The target is the glycine cleavage system H protein.

Target sequence: MSNPQQLRYSKEHEWLSGAEDGVSTVGITEHAANALGDVVFVQLPEVGDSVTAGETCGELESTKSVSDLYSPVSGEITEVNEDVVNDPSLVNSAPFEGGWLFKVRITDEPADLLSADEYTAFAGA

Starting minibinder, 63 residues: SNLSYEEQYEIFFEIYYAAKNFIRSLRKQGILSREDYKAAYAELKAIRAEVVAEYDRLIAEAQ

Modelled complex:
């Protein structure tokens, strides 16, 4: 599966949708989900939390490992995906669609987010 | 009965995730403060790390 061209990506393997009314959706890439293995637990931030780009805001856990969850941008959490809390396997089966993790109202965006082509080259290296 | 190290490990994870889901439920019900919820998860994460290290060692030594 290729990385969607309309999304932007962090080096922490997160994707970010284009903003609608200042709000973007965040998830992890298929590459990260595959590297993590079968996800069995997600700990998401809570609605109203402030998140800072590059700092941990949650966790993803597989039977193999625990991975820190980051936000690609700074802002305020406006929504969390309760479907992935109830069914973490969505992160593996639909990482770019039903497997999204949270929505954030952006207050600050780092300059070093990657395009799909840049991220594909970064993750493939 | 005598369980293999792998079976014991799997049972631990069943219990571990049941505990995490219970703690999440208490937070959603407002029974746990945000701070106590985060502390409980941190404690469970530390326990997980200790158990994983011990069982990985025991399995490797049985090789």
């Amino acid at each position: 599966m290729s990385n969607p061209q309309q999304l932007r990506y962090s080096k922490e393997h997160e994707w970010l949708s284009g903003a609608e009314d200042g709000v973007s959706t965040v998830g992890i890439t298929e590459h990260a989900a595959n590297a993590l293995g079968d996800v069995v637990f997600v700990q998401l931030p809570e609605v109203g939390d402030s998140v800072t780009a590059g700092e941990t805001c949650g966790e993803l856990e597989s039977t193999k490992s625990v991975s820190d969850l980051y936000s690609p941008v700074s802002g305020e959490i406006t929504e969390v995906n309760e479907d992935v809390v109830n069914d973490p396997s969505l992160v593996n089966s639909a990482p770019f669609e039903g497997g999204w993790l949270f929505k954030v109202r952006i207050t600050d965006e780092p300059a070093d987010l990657l395009s799909a082509d840049e991220y594909t080259a970064f993750a493939g290296a | 009965s005598n369980l293999s190290y792998e079976e014991q490990y799997e049972i631990f994870f069943e219990i571990y995730y049941a505990a995490k889901n219970f703690i999440r439920s208490l937070r959603k019900q407002g029974i746990l403060s945000r701070e106590d919820y985060k502390a409980a998860y941190a404690e469970l994460k530390a326990i997980r790390a200790e158990v994983v290290a011990e069982y990985d060692r025991l399995i490797a030594e049985a090789q």

All structures and binding outcomes here are computed predictions, not measurements.

## R24W

The binder's Arg24 rests against the target's Phe41 and Val85 and hydrogen-bonds to its Val42 backbone, so what does R24W do?

The mutant ranks worse, and the starting design remains the parent. No reliable binding pose emerges, so it is only a guess that the rigid indole ring is too bulky here.

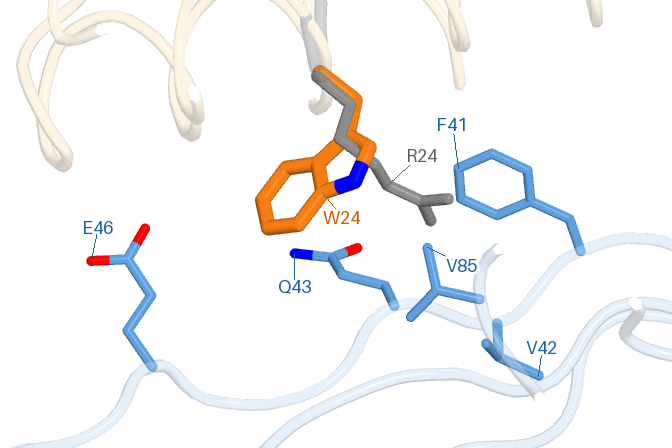
R24W laid onto the parent's pose, with the old side chain gray, the new one orange, and target residues Phe41, Val42 and Val85 blue. In every panel, a dashed line is a polar contact in that particular model; the text counts only contacts that most of the models share.

## Y17F

Tyr17, on the binder's first helix, touches the target's Val40, Phe41 and Glu61 and hydrogen-bonds to that glutamate. What happens when Y17F removes its hydroxyl?

This is expected to enhance affinity greatly, and the mutant becomes the parent. Phe17 keeps all three neighbors, while binder residues Phe13, Tyr16 and Asn21 gain packing against the target's Thr63, Glu61 and Phe41, respectively. A nonpolar ring probably lets the helix sit more snugly.

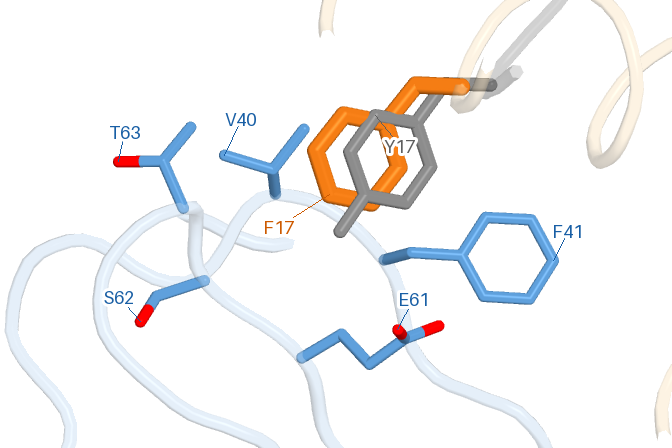
Y17F beside target residues Val40, Phe41 and Glu61.

## K20L

How does K20L fare, given that the binder's Lys20 lies against the target's Phe41 and forms a salt bridge with its Glu61?

It ranks far better and is carried forward. Leu20 still meets Phe41, and the binder's Tyr41 now hydrogen-bonds to the target's Glu61. Leucine likely covers the aromatic ring better, while the glutamate finds another polar partner.

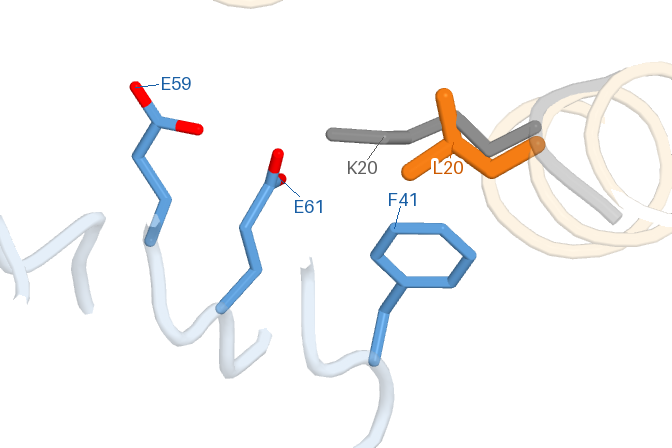
K20L with target residues Phe41, Glu59 and Glu61.

## R24M

The parent's Arg24 touches the target's Phe41 and Val85 and hydrogen-bonds to its backbone at Val42 and Val85. What follows from R24M?

Predicted affinity is about the same, and the parent stays. Met24 keeps the packing without the hydrogen bonds. Alongside the tryptophan result, this suggests that a slender, flexible side chain matters more than charge.

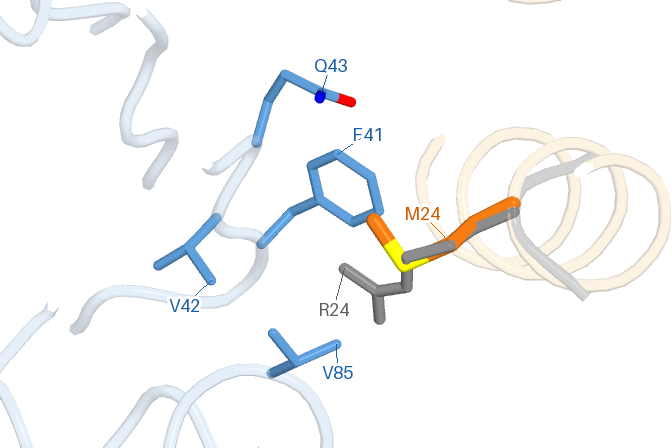
R24M near target residues Phe41, Val42 and Val85.

## F17H

What if F17H replaces the binder's Phe17, which now contacts the target's Val40, Phe41, Glu61 and Ser62?

The mutant ranks far worse and is dropped. His17 reaches only Val40, and the binder's Arg48 loses a hydrogen bond to the target's Thr63 backbone while gaining contact with its Ser65. The smaller, more polar ring seems a poor match for this largely hydrophobic patch.

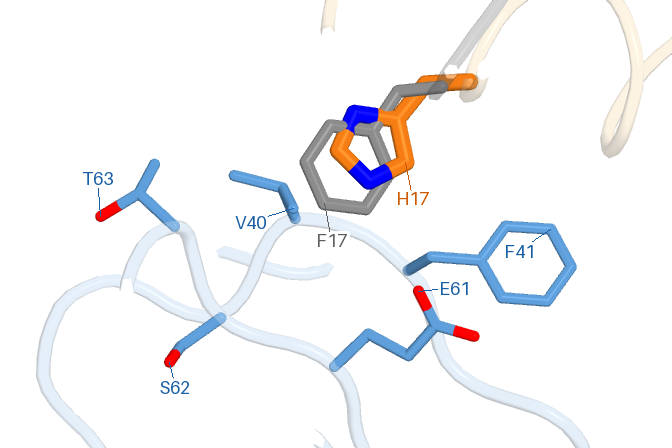
F17H among target residues Val40, Phe41, Glu61 and Ser62.

## Y16L

The binder's Tyr16 both leans on and hydrogen-bonds to the target's Glu61. How does Y16L compare?

It is expected to reduce affinity sharply, so tyrosine stays. Leu16 makes no lasting target contact, and binder residues Phe17 and Arg34 lose packing against the target's Glu61 and Glu46, respectively. Tyrosine's reach, its hydroxyl or both probably matter for engaging the carboxylate.

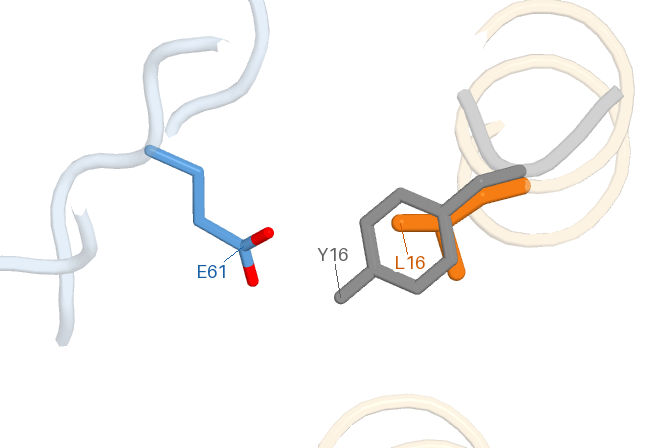
Y16L with the target's Glu61.

## F13L

What does F13L change, where the binder's Phe13 sits against the target's Thr63?

The ranking hardly moves, and the parent is retained. Leu13 also touches Thr63, which suggests that an aliphatic side chain can cover it about as well as a ring.

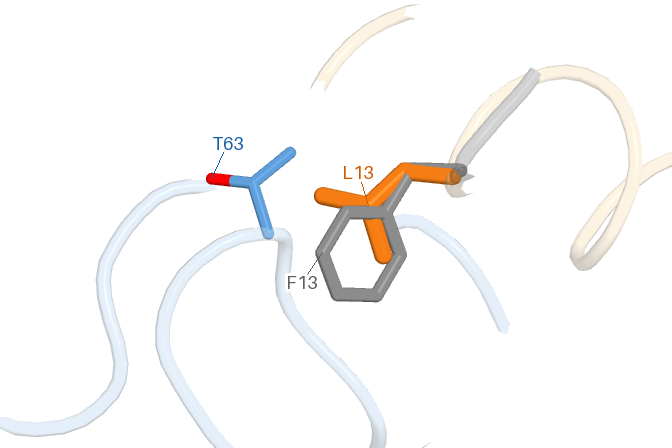
F13L next to the target's Thr63.

## N21D

Asn21 of the binder contacts the target's Phe41. What comes of adding a negative charge with N21D?

This mutant ranks about level with the parent and is not kept. Asp21 only grazes Phe41, so the original contact probably contributes little.

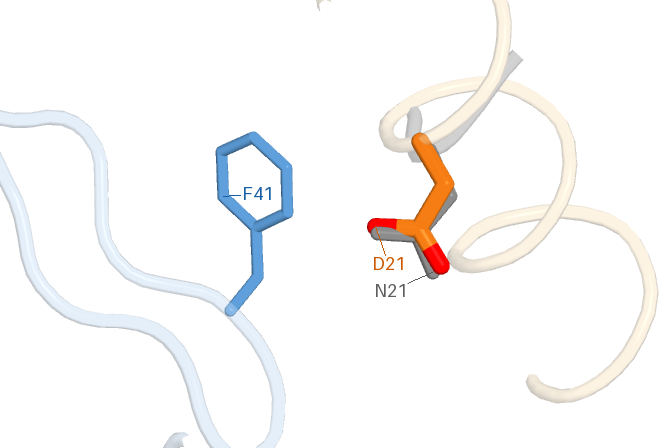
N21D alongside the target's Phe41.

## N21I

And if N21I puts a hydrophobic side chain in place of that asparagine, beside the target's Phe41?

Again, little change in affinity is expected, and Asn21 stays. Ile21 does lie against the ring, but the position appears tolerant of quite different chemistries.

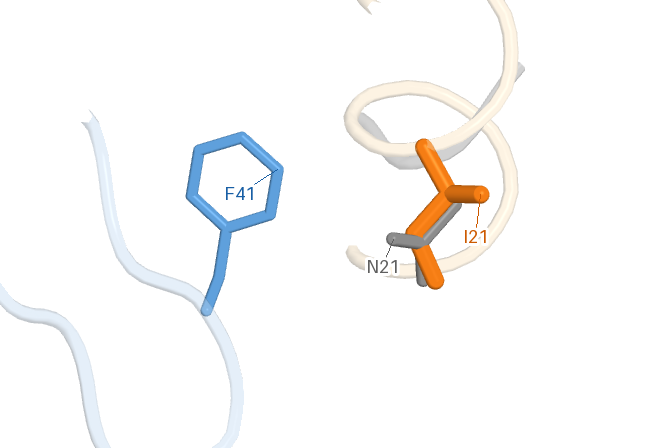
N21I with the target's Phe41.

## R34K

On the binder's second helix, Arg34 rests on the target's Glu46 and forms salt bridges with it and Asp49. What is the effect of R34K?

The two designs rank about equally, leaving the parent in place. Lys34 preserves the packing and both bridges, so either positive side chain seems to suit this acidic pair.

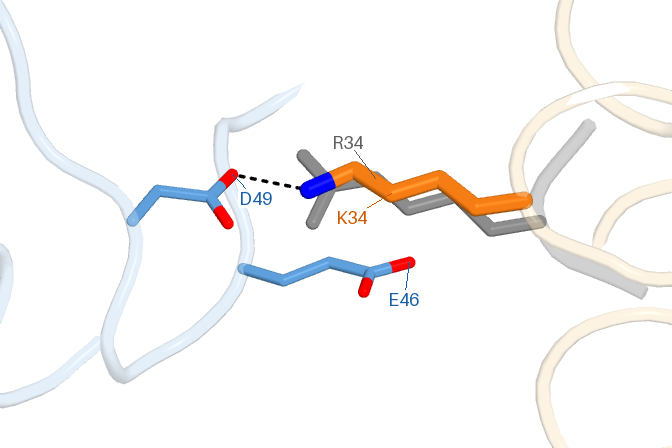
R34K facing target residues Glu46 and Asp49.

## F17Y

The parent's Phe17 touches the target's Val40, Phe41, Glu61 and Ser62. What happens when F17Y restores the hydroxyl, now that the binder carries Leu20?

The mutation is expected to reduce affinity and is discarded. Tyr17 packs against the first three and hydrogen-bonds to the Ser62 backbone, while the binder's Arg34 loses packing with the target's Glu46. The new bond may not repay the cost of stripping water from the hydroxyl.

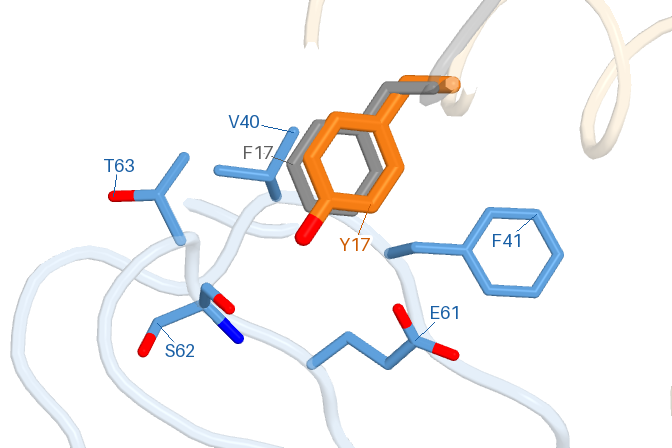
F17Y amid target residues Val40, Phe41, Glu61 and Ser62.

## Y9K

The binder's Tyr9 has no persistent contact with the target. Does Y9K make a difference?

Yes, it ranks better and becomes the parent. Lys9 has no steady partner either, so contacts do not explain the gain. Longer-range attraction to the acidic target is one possibility.

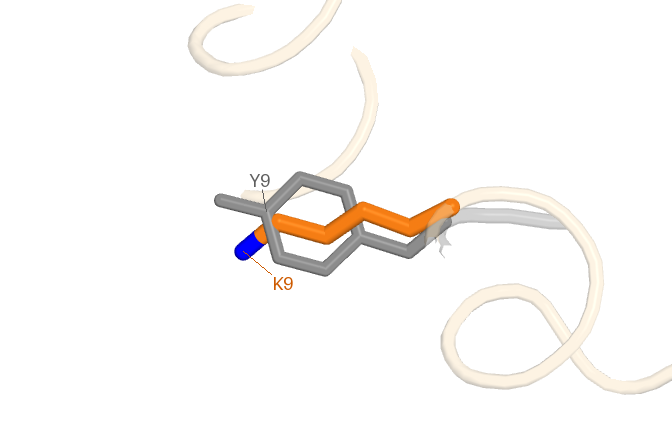
Y9K, with no target residue close enough to be drawn.

## R48M

The binder's Arg48 forms a salt bridge with the target's Glu61, hydrogen-bonds to its Ser62 and Thr63 backbone, and touches its Val66. Where does R48M rank?

It ranks far worse than the parent, which stays. Met48 holds no stable target contact, and the binder's Arg34 loses packing against the target's Glu46. The likely cause is that methionine lacks arginine's charge and hydrogen-bond donors.

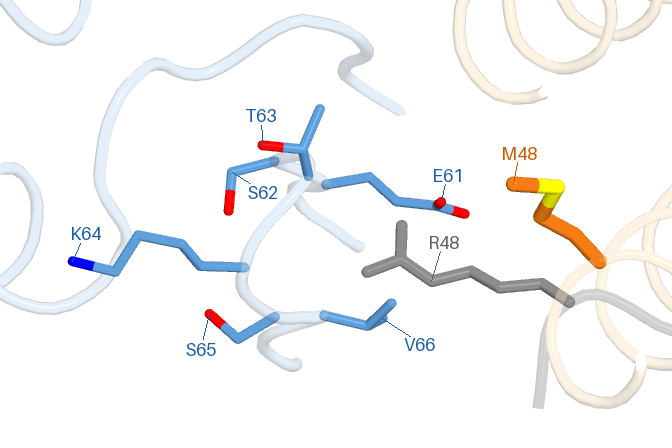
R48M near target residues Glu61, Ser62, Thr63 and Val66.

## R48L

What about R48L, which replaces the same arginine and its contacts with the target's Glu61, Ser62, Thr63 and Val66?

A large drop in affinity is predicted, and arginine is retained. Leu48 only brushes Glu61 and Val66, although the binder's Phe17 gains contact with the target's Ser62. Both substitutions suggest that hydrophobic bulk cannot replace this polar network.

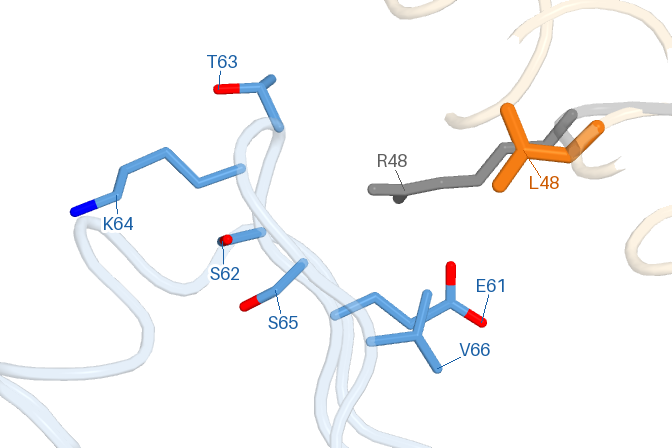
R48L with target residues Glu61, Ser62, Thr63 and Val66.

## R34K with Lys9

In the parent carrying Lys9, Arg34 still pairs with the target's Glu46 and Asp49. How does R34K fare here?

Expected affinity is essentially unchanged, and the mutation is not adopted. Lys34 touches Glu46 but forms a salt bridge only with Asp49, so a nearby positive charge may matter more than the exact pairing.

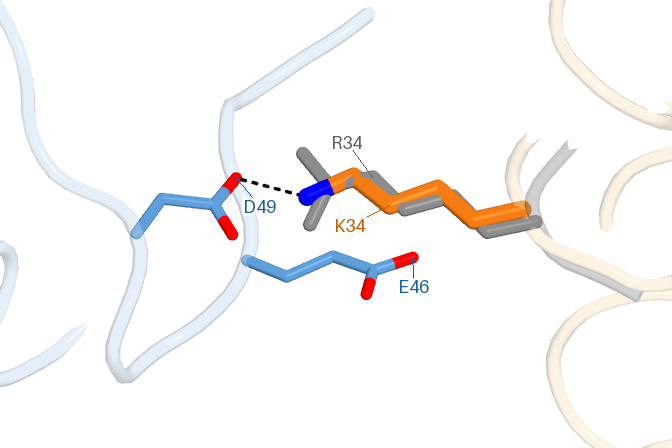
R34K beside target residues Glu46 and Asp49.

## K28V

The binder's Lys28 makes a salt bridge with the target's Glu82. What does K28V do?

The mutant ranks much like the parent, which is kept. Val28 makes no sustained target contact. The lost bridge probably adds little, as is common for ion pairs exposed to water.

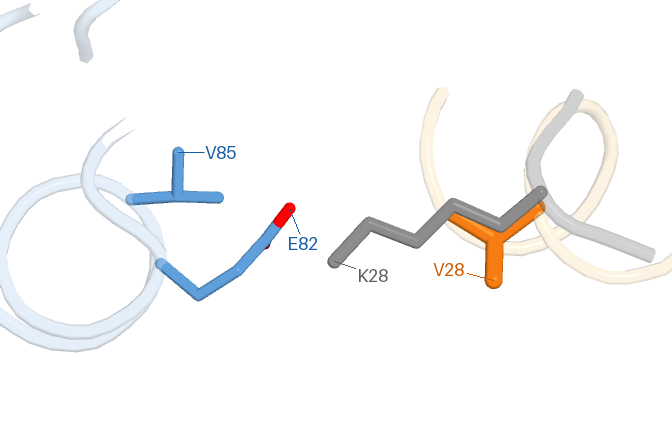
K28V with target residues Glu82 and Val85.

## F13R

What happens when F13R puts a positive charge where the binder's Phe13 meets the target's Thr63?

It is expected to reduce affinity greatly, so Phe13 stays. The mutant cannot be placed on the target with confidence, leaving its contacts unknown. Since leucine is tolerated, the position plausibly needs a nonpolar side chain.

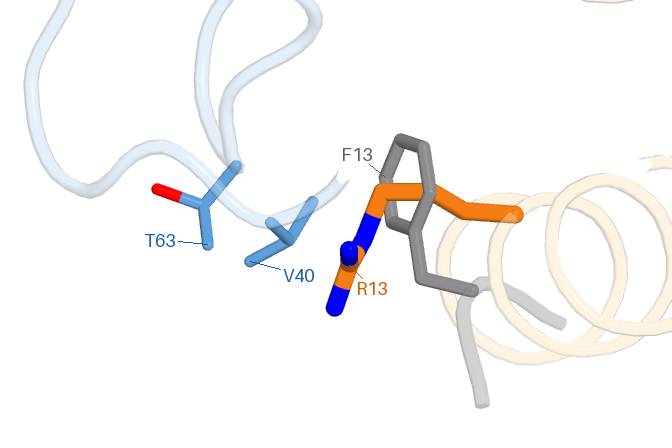
F13R near target residues Val40 and Thr63.

## Which design ranks best overall?

The Y9K/Y17F/K20L mutant does. It ranks far better than the start, and its interface is predicted with confidence.

Final sequence: SNLSYEEQKEIFFEIYFAALNFIRSLRKQGILSREDYKAAYAELKAIRAEVVAEYDRLIAEAQ

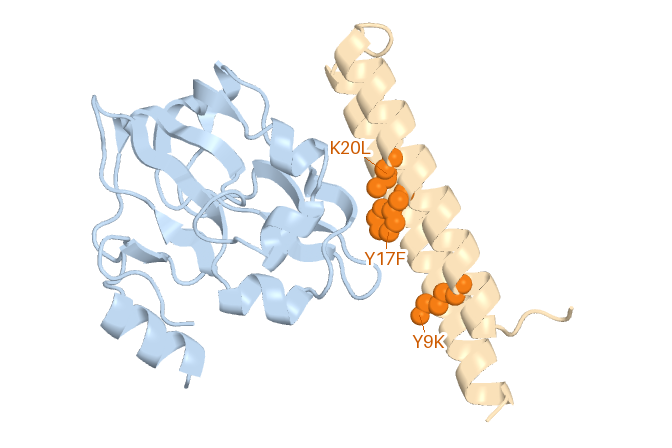
The final complex, with the target pale blue, the binder pale orange and the Y9K/Y17F/K20L side chains as orange spheres.

## What does this target want from a binder?

The predictions favor nonpolar cover for the target's Val40 and Phe41, supplied by the binder's first helix. Position 17 does better with phenylalanine than with tyrosine or histidine, and position 20 with leucine than with lysine. Binder position 13 accepts phenylalanine or leucine against the target's Thr63, and position 24 suits a flexible arginine or methionine.

Around the target's Glu61 and the adjoining loop, they favor long side chains that donate hydrogen bonds, notably the binder's Tyr16 and Arg48. Elsewhere on the binder, lysine is preferred to tyrosine at 9, either arginine or lysine serves at 34, and positions 21 and 28 tolerate the changes tried.

The modelled results argue against polar rings at binder position 17, arginine at 13, tryptophan at 24, and aliphatic replacements for Tyr16 or Arg48.